Nanobody variants against a bacterial OmpA family protein

The target is an OmpA family protein from bacteria: MPTPNLTSETPESVTPAGPPPPARVEDTPVRESEVITEDGISTRDLEDLNRNSPLQPVFYGLDSSELDETGRAIVTSNAQVLKKYPGWAITVEGHCDERGTAEYNLALGELRAIAVKNYLVSLGIAPARILTVSYGKEFPFDSGHHDAAWAKNRRAHFVITSK

The starting nanobody, numbered sequentially along its chain, is: EVQLVESGGGVVQPGGSLRLSCAASGFTISEYSLYWYRQAAGIERELIASIDPNGYTEYVDSVKGRFTISRDNSENTMYLQMNSLRAEDTGLYYCASPILVIIGGRIESVAYWGQGTLVTVSS

Predicted starting complex, target first:
């Protein structure tokens, strides 16, 4: 994940002061404590959460937007995470490798994102929790010009947009 | 029918500003991601900015901090505010959106594009 924002560019370009929280400090348990959560997920802010996301990307073959058995297993696992945290909303980003035109890849990226959304909905995730976006080939995960880099770029990537 | 119509292009000096508009018809923009692309002469179109239905935005590095994409759902219109324009920003600017359609029982994606509006930055 990392990078949900992957290229999520919220304002780090404005050099926000992303303060490391004082992990040594006591939580201020105003109402209910989340310190008993073993995974720590419910207490992390979105940027940190997306950097080490529990939602795994789905990879696609060349020119394909079909979920294969591996992709369906990943989406099923991600659906279980989304059910554990029912307040989360996500954006599914469709990405393509560099080959082909911008026009072709914009459309292909959307199909990749919608394939994941449709499968999540079939698994019981409310559609309102899932937005899709296509970035075509414009934000590669690996800028290399070879098969291994291209395989990494052919993906649907999950960004947690609210908790 | 789905249409996207750009406007607001023109000639401007370096350092100047322009605001582009993309009026949409035939679909409700609030449900789709919207994109600005530009095309300089002899170069393939490139994405410069996007906005999703929740208002989350992305920009390529060359325009970050200078351009701002926004939308007005009540007018069904997207905008691109361009500040601090440079000669390399010269080009034809397009808005685009991939719209899902059903063809032969399958979901297909069709990218709709406007005709483009020309921006010229010249000293």
């Amino acid at each position: 994940m990392p990078t949900p924002n992957l290229t999520s560019e919220t304002p780090e370009s404005v050099t926000p002061a992303g303060p490391p929280p004082p992990a040594r400090v006591e939580d201020t348990p105003v109402r209910e404590s989340e310190v008993i959560t073993e995974d720590g997920i419910s207490t992390r802010d979105l940027e940190d959460l997306n950097r080490n996301s529990p939602l795994q990307p789905v990879f696609y073959g060349l020119d394909s937007s079909e979920l294969d058995e591996t992709g369906r297993a990943i989406v099923t696992s991600n659906a279980q995470v989304l059910k554990k945290y029912p307040g989360w909303a996500i954006t599914v980003e469709g990405h393509c490798d560099e080959r082909g035109t911008a026009e072709y890849n914009l459309a292909l990226g959307e199909l990749r994102a919608i394939a994941v959304k449709n499968y999540l909905v079939s698994l019981g995730i409310a559609p309102a929790r899932i937005l899709t976006v296509s970035y075509g080939k414009e934000f590669p995960f690996d800028s290399g010009h070879h098969d291994a880099a291209w395989a990494k770029n052919r993906r649907a990537h999950f960004v947690i947009t609210s908790k | 029918e789905v249409q996207l119509v750009e406007s607001g292009g023109g000639v401007v000096q370096p350092g100047g500003s322009l605001r582009l508009s993309c009026a949409a018809s035939g679909f409700t923009i609030s449900e789709y991601s919207l994109y600005w692309y530009r095309q300089a002469a002899g170069i393939e179109r490139e994405l410069i900015a996007s906005i999703d239905p929740n208002g989350y935005t992305e920009y390529v590095d060359s325009v970050k901090g200078r351009f701002t994409i926004s939308r007005d759902n009540s007018e069904n219109t997207m905008y691109l505010q361009m500040n601090s324009l440079r000669a390399e920003d010269t080009g034809l600017y397009y808005c685009a959106s991939p719209i899902l359609v059903i063809i032969g029982g399958r979901i297909e994606s069709v990218a709709y594009w406007g005709q483009g509006t020309l921006v010229t930055v010249s000293s």

All structures and changes in binding described here come from computation, and none has been measured.

The first trial is E58R, in CDR2 of the binder. The starting design has no reliable pose, so E58 has no contacts to describe. The variant is predicted to bind far better, and E58R is carried forward. R58 lies against the target's loop residues Y135 and F139, whose aromatic rings probably suit a flat, positive guanidinium group better than a carboxylate.

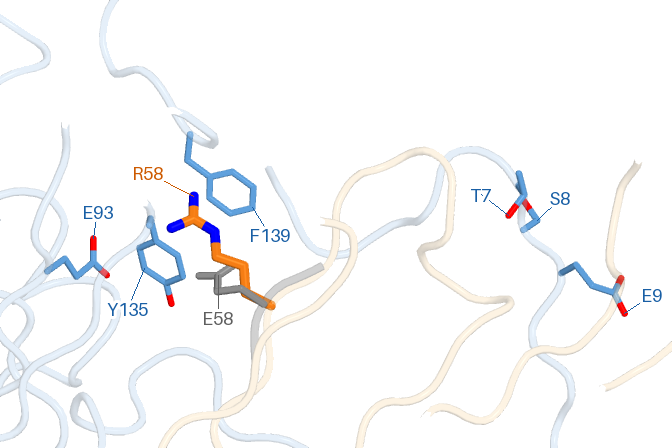
E58R near target E93, Y135 and F139, with the old side chain gray, the new one orange and target residues blue. Each close-up shows one of several predicted models, with close polar atoms joined by dashes; the text goes by what most predictions agree on, which may be fewer bonds.

S109E changes a CDR3 serine that rests on target A107 and L111 and hydrogen bonds to the backbone of A107. Predicted binding is far worse than with E58R alone. No dependable pose remains, perhaps because a negative charge is unwelcome on this nonpolar patch of helix, next to target E110.

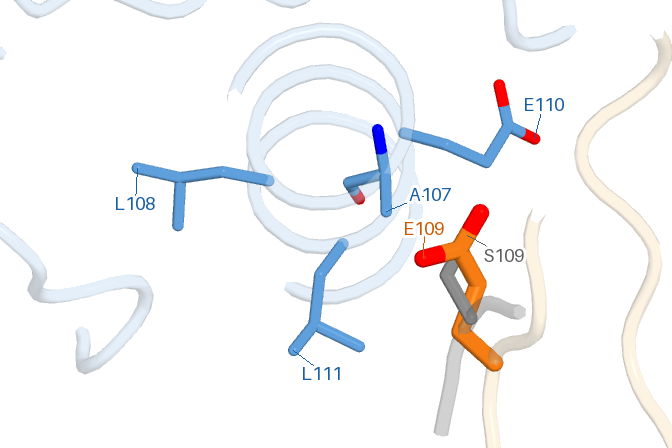
S109E laid onto the earlier pose, with target A107, E110 and L111.

A111M lengthens a CDR3 side chain that sits against target L106. This variant is predicted to bind far worse than the best design so far. Its placement on the target becomes uncertain, which suggests there is little room beyond the alanine's methyl group.

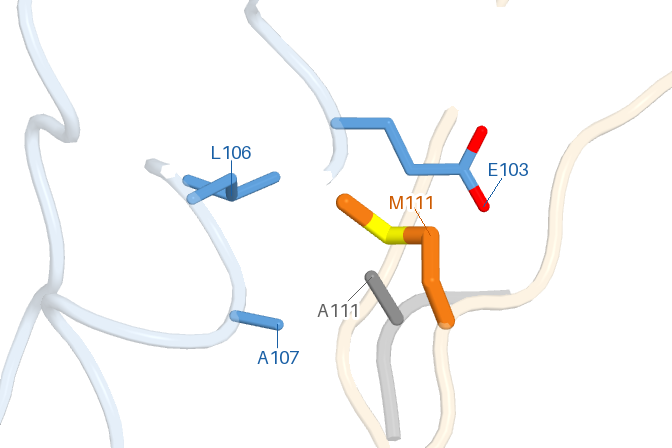
A111M with target E103, L106 and A107.

R58Y replaces the binder arginine lying against target Y135 and F139. The result is far worse predicted binding. In a shifted pose, Y58 keeps only the contact with F139, while binder S33 gains a hydrogen bond to the backbone of target T132. That bond apparently cannot make up for losing arginine's reach and charge.

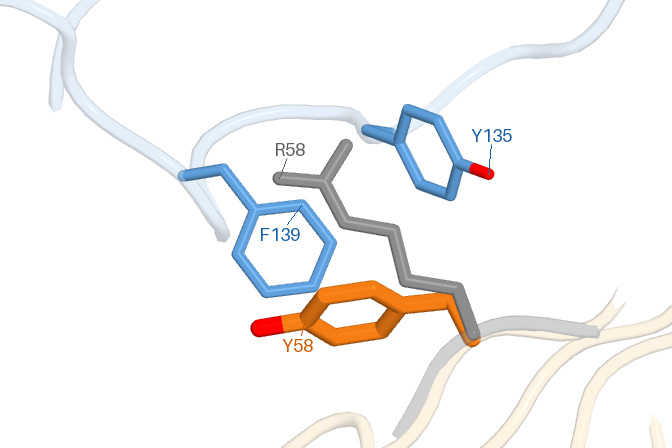
R58Y with target Y135 and F139, the old binder laid onto the new pose.

In CDR2, S50R alters a serine that only grazes target Y135. The variant is expected to bind far worse. R50 meets target V133 and Y135 and hydrogen bonds to the latter, but the pose moves and binder Y37 loses contact with target L106. The larger side chain may gain its contacts by pushing the rest of the interface out of place.

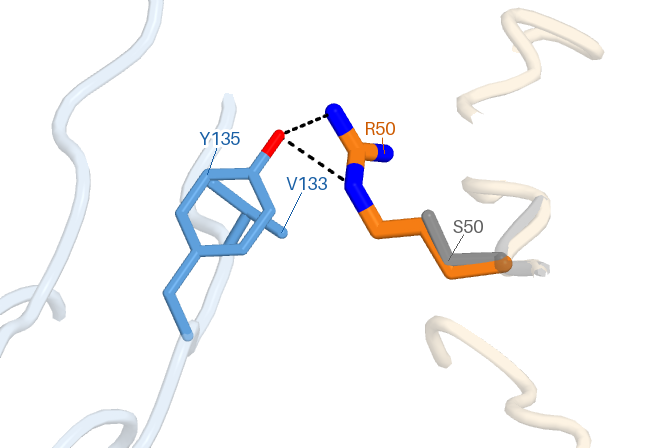
S50R with target V133 and Y135, the old binder laid onto the new pose.

Y56R changes another CDR2 residue in slight contact with target Y135. It is predicted to bind better, making Y56R/E58R the best design so far. The pose adjusts, and R56 rests on T161 in a target strand and hydrogen bonds to its backbone. A long, flexible hydrogen bond donor seems to reach an anchor that the tyrosine does not.

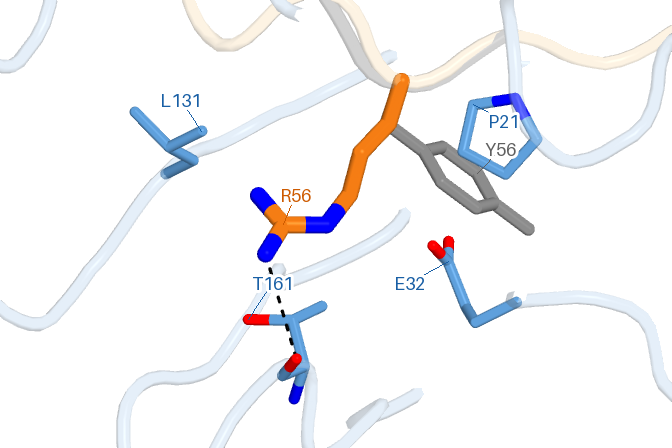
Y56R with target L131 and T161, the old binder laid onto the new pose.

Y32M, in CDR1, removes a tyrosine that touches target M1 and hydrogen bonds to its backbone. Predicted binding is about the same, and the mutation is not kept. The pose shifts and M32 finds no lasting partner, so the contact with the tip of the target chain probably contributes little.

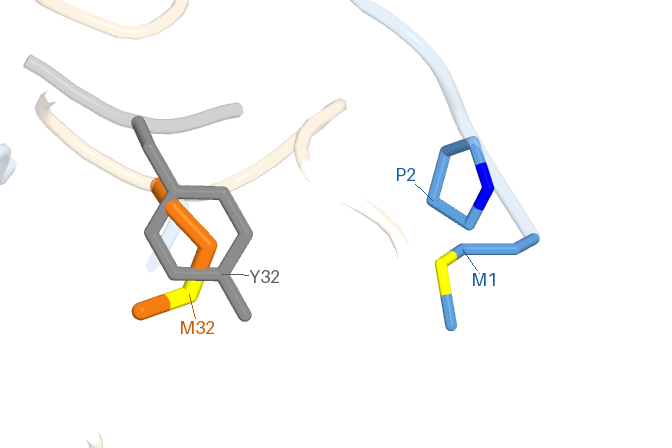
Y32M with target M1 and P2.

I107V shortens a CDR3 residue that brushes target L111 and N118. The variant is predicted to bind about as well, and the binder retains I107. After a shift in pose, V107 brushes only L111, consistent with a peripheral position where one methyl group hardly matters.

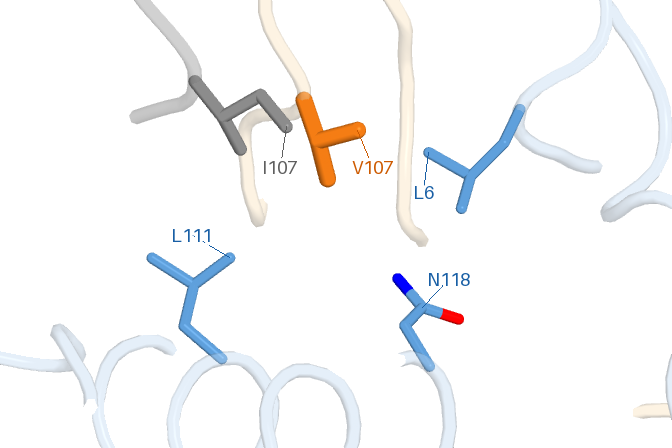
I107V with target L111 and N118.

R58Y is next tried with Y56R present, where binder R58 still lies against target Y135 and F139. It is predicted to bind far worse. The binder moves, leaving Y58 with just a glancing contact to Y135. The arginine at binder position 56 does not appear to stand in for the one at 58.

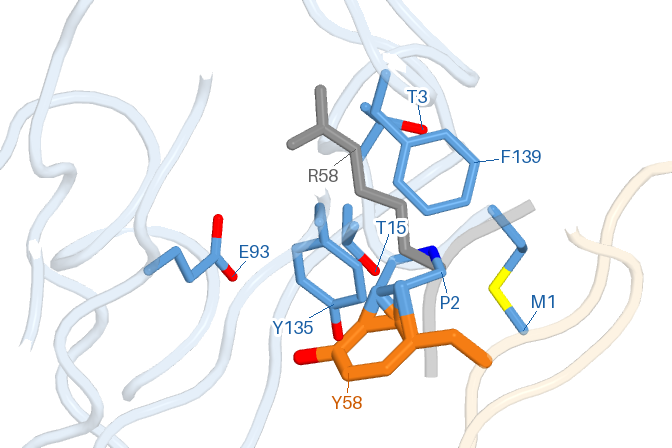
R58Y with target E93, Y135 and F139.

S109L replaces the CDR3 serine that contacts target A107 and L111 and hydrogen bonds to the A107 backbone. The design is predicted to bind better, and S109L joins Y56R/E58R. In the adjusted pose, L109 lacks the hydrogen bond but lies across target A107, E110 and L111. Covering this largely nonpolar stretch of helix with an uncharged, hydrophobic side chain is probably worth more than the lost bond.

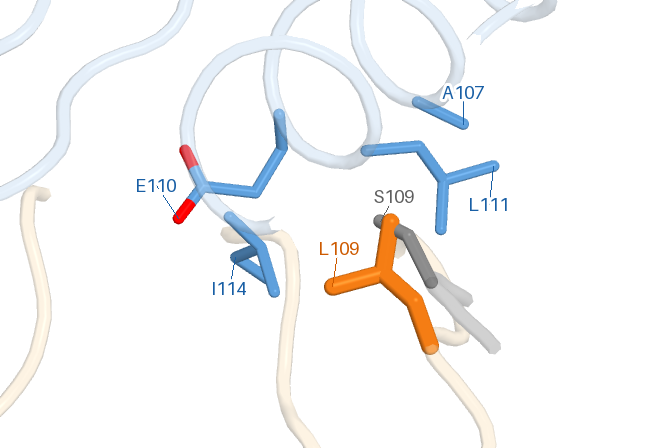
S109L with target A107, E110, L111 and I114, the old binder laid onto the new pose.

A96Y places a ring at the base of CDR3, where alanine lightly touches target L106. Against Y56R/E58R/S109L, predicted binding is far worse. The variant has no well-defined pose, possibly because tyrosine overfills a tight space.

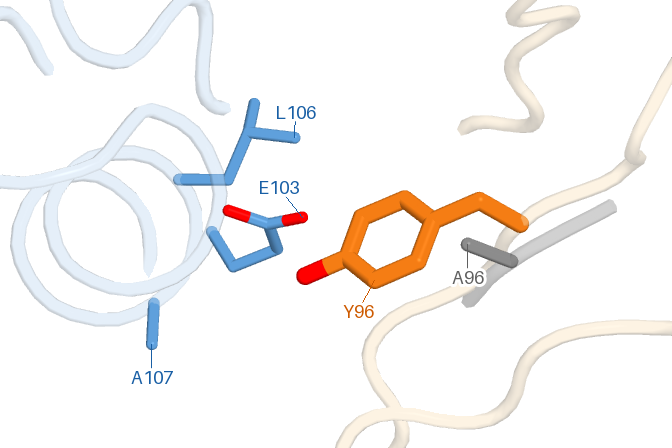
A96Y with target E103, L106 and A107.

Y59A trims a CDR2 tyrosine that just reaches target F139. Predicted binding is essentially unchanged, and Y59 stays. The pose shifts and A59 makes no persistent contact, so the ring seems to add little to the interface.

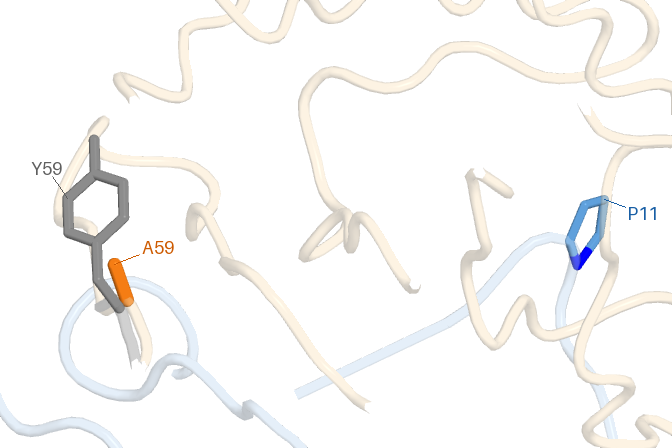
Y59A with target P11.

A96L puts a branched aliphatic side chain in place of the binder alanine that skims target L106. This variant is predicted to bind far worse, and it cannot be placed reliably. Since leucine and tyrosine fare alike here, bulk is a likelier cause than anything specific to the ring.

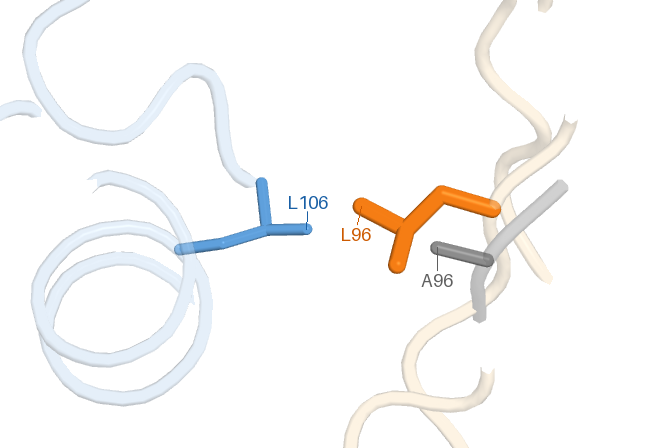
A96L with target L106.

R58Y is now made in Y56R/E58R/S109L, where R58 forms a salt bridge with target E93 as well as lying on Y135 and F139. Binding is predicted to be far worse, with no trustworthy pose. Tyrosine cannot supply the salt bridge, although its poor showing in the earlier backgrounds suggests that arginine's fit against the two rings also matters.

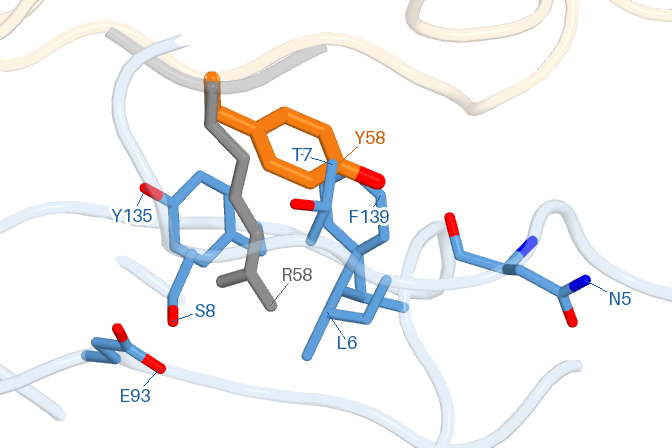
R58Y laid onto the earlier pose, with target E93, Y135 and F139.

A111Y enlarges a CDR3 alanine that, in the best design so far, only grazes target A107. The variant is predicted to bind far worse. Y111 presses on target L106 and A107 and the pose shifts. Binder R56 gains a salt bridge with target E93 but loses its hold on T161, and binder L47 loses its backbone hydrogen bond to target E138. As with methionine, a large residue here seems to unseat the binder.

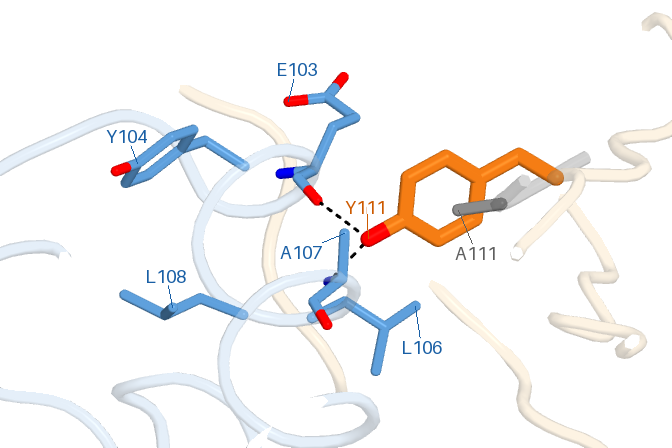
A111Y with target E103, L106 and A107.

S50Y swaps the CDR2 serine at the edge of target Y135 for an aromatic residue. It is predicted to bind worse. Y50 contacts target V133 and Y135 and hydrogen bonds to Y135, but the binder shifts and its R56 loses the hydrogen bond to the backbone of target T161. This resembles S50R, in which added bulk also appears to cost more elsewhere than it gains locally.

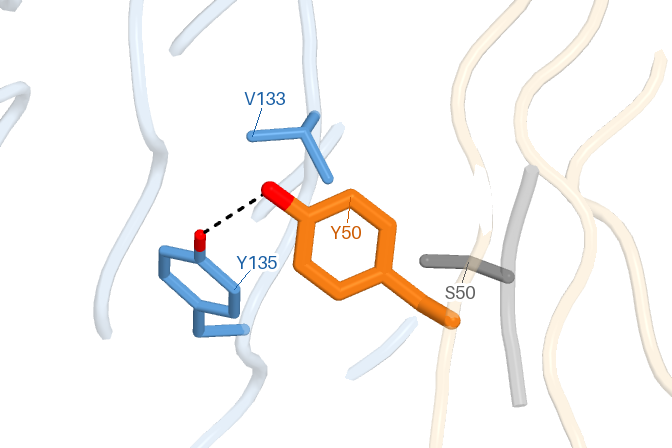
S50Y with target V133 and Y135.

P98L replaces a CDR3 proline that sits against target L106 and E110. Predicted binding is worse. L98 touches both residues and also target A107, but the binder takes a different pose. Proline's rigid ring may hold the loop in a shape that suits the helix.

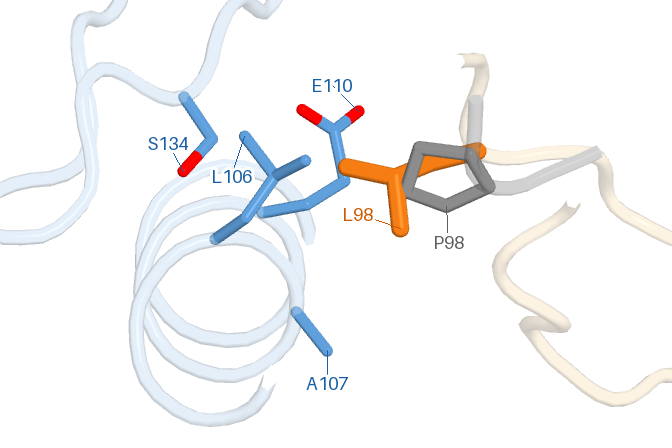
P98L with target L106, A107 and E110.

The best design overall is Y56R/E58R/S109L, which has a confidently modelled interface and is predicted to bind far better than the start. Its sequence is: EVQLVESGGGVVQPGGSLRLSCAASGFTISEYSLYWYRQAAGIERELIASIDPNGRTRYVDSVKGRFTISRDNSENTMYLQMNSLRAEDTGLYYCASPILVIIGGRIELVAYWGQGTLVTVSS

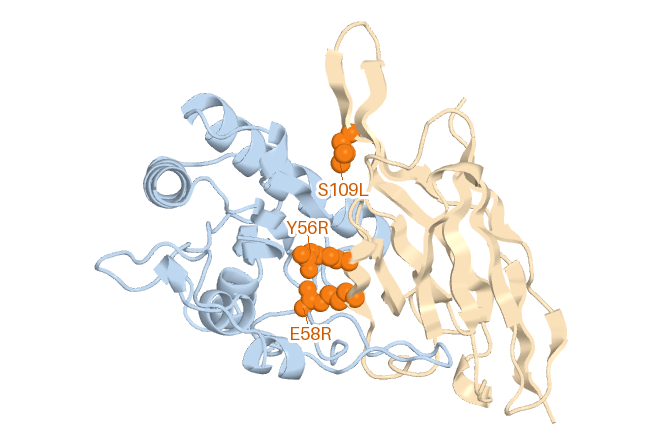
The final complex, with the target pale blue, the binder pale orange and the side chains of Y56R/E58R/S109L as orange spheres.

For this target, the predictions favor arginine at binder position 58 above all, where it meets target Y135 and F139 and pairs with E93. They also favor arginine at 56 to reach the backbone of target T161, and a hydrophobic leucine at 109 to cover the helix around target A107 and L111, with proline retained at 98. Binder positions 32, 59 and 107 tolerate the one substitution tried at each.

Several binder residues that were never varied also carry the modelled interface. Y35, Y37 and W113 gather around target L106, and L100 covers target I114. Binder E44 and R45 form salt bridges with target K137 and E103 respectively, while binder L47 and V60 lie against target F139.

The predictions argue against glutamate or tyrosine at binder position 58, a negative charge at 109, and bulky side chains at 50, 96 and 111. Small residues fare best at those last three positions, even where a larger one makes new contacts of its own.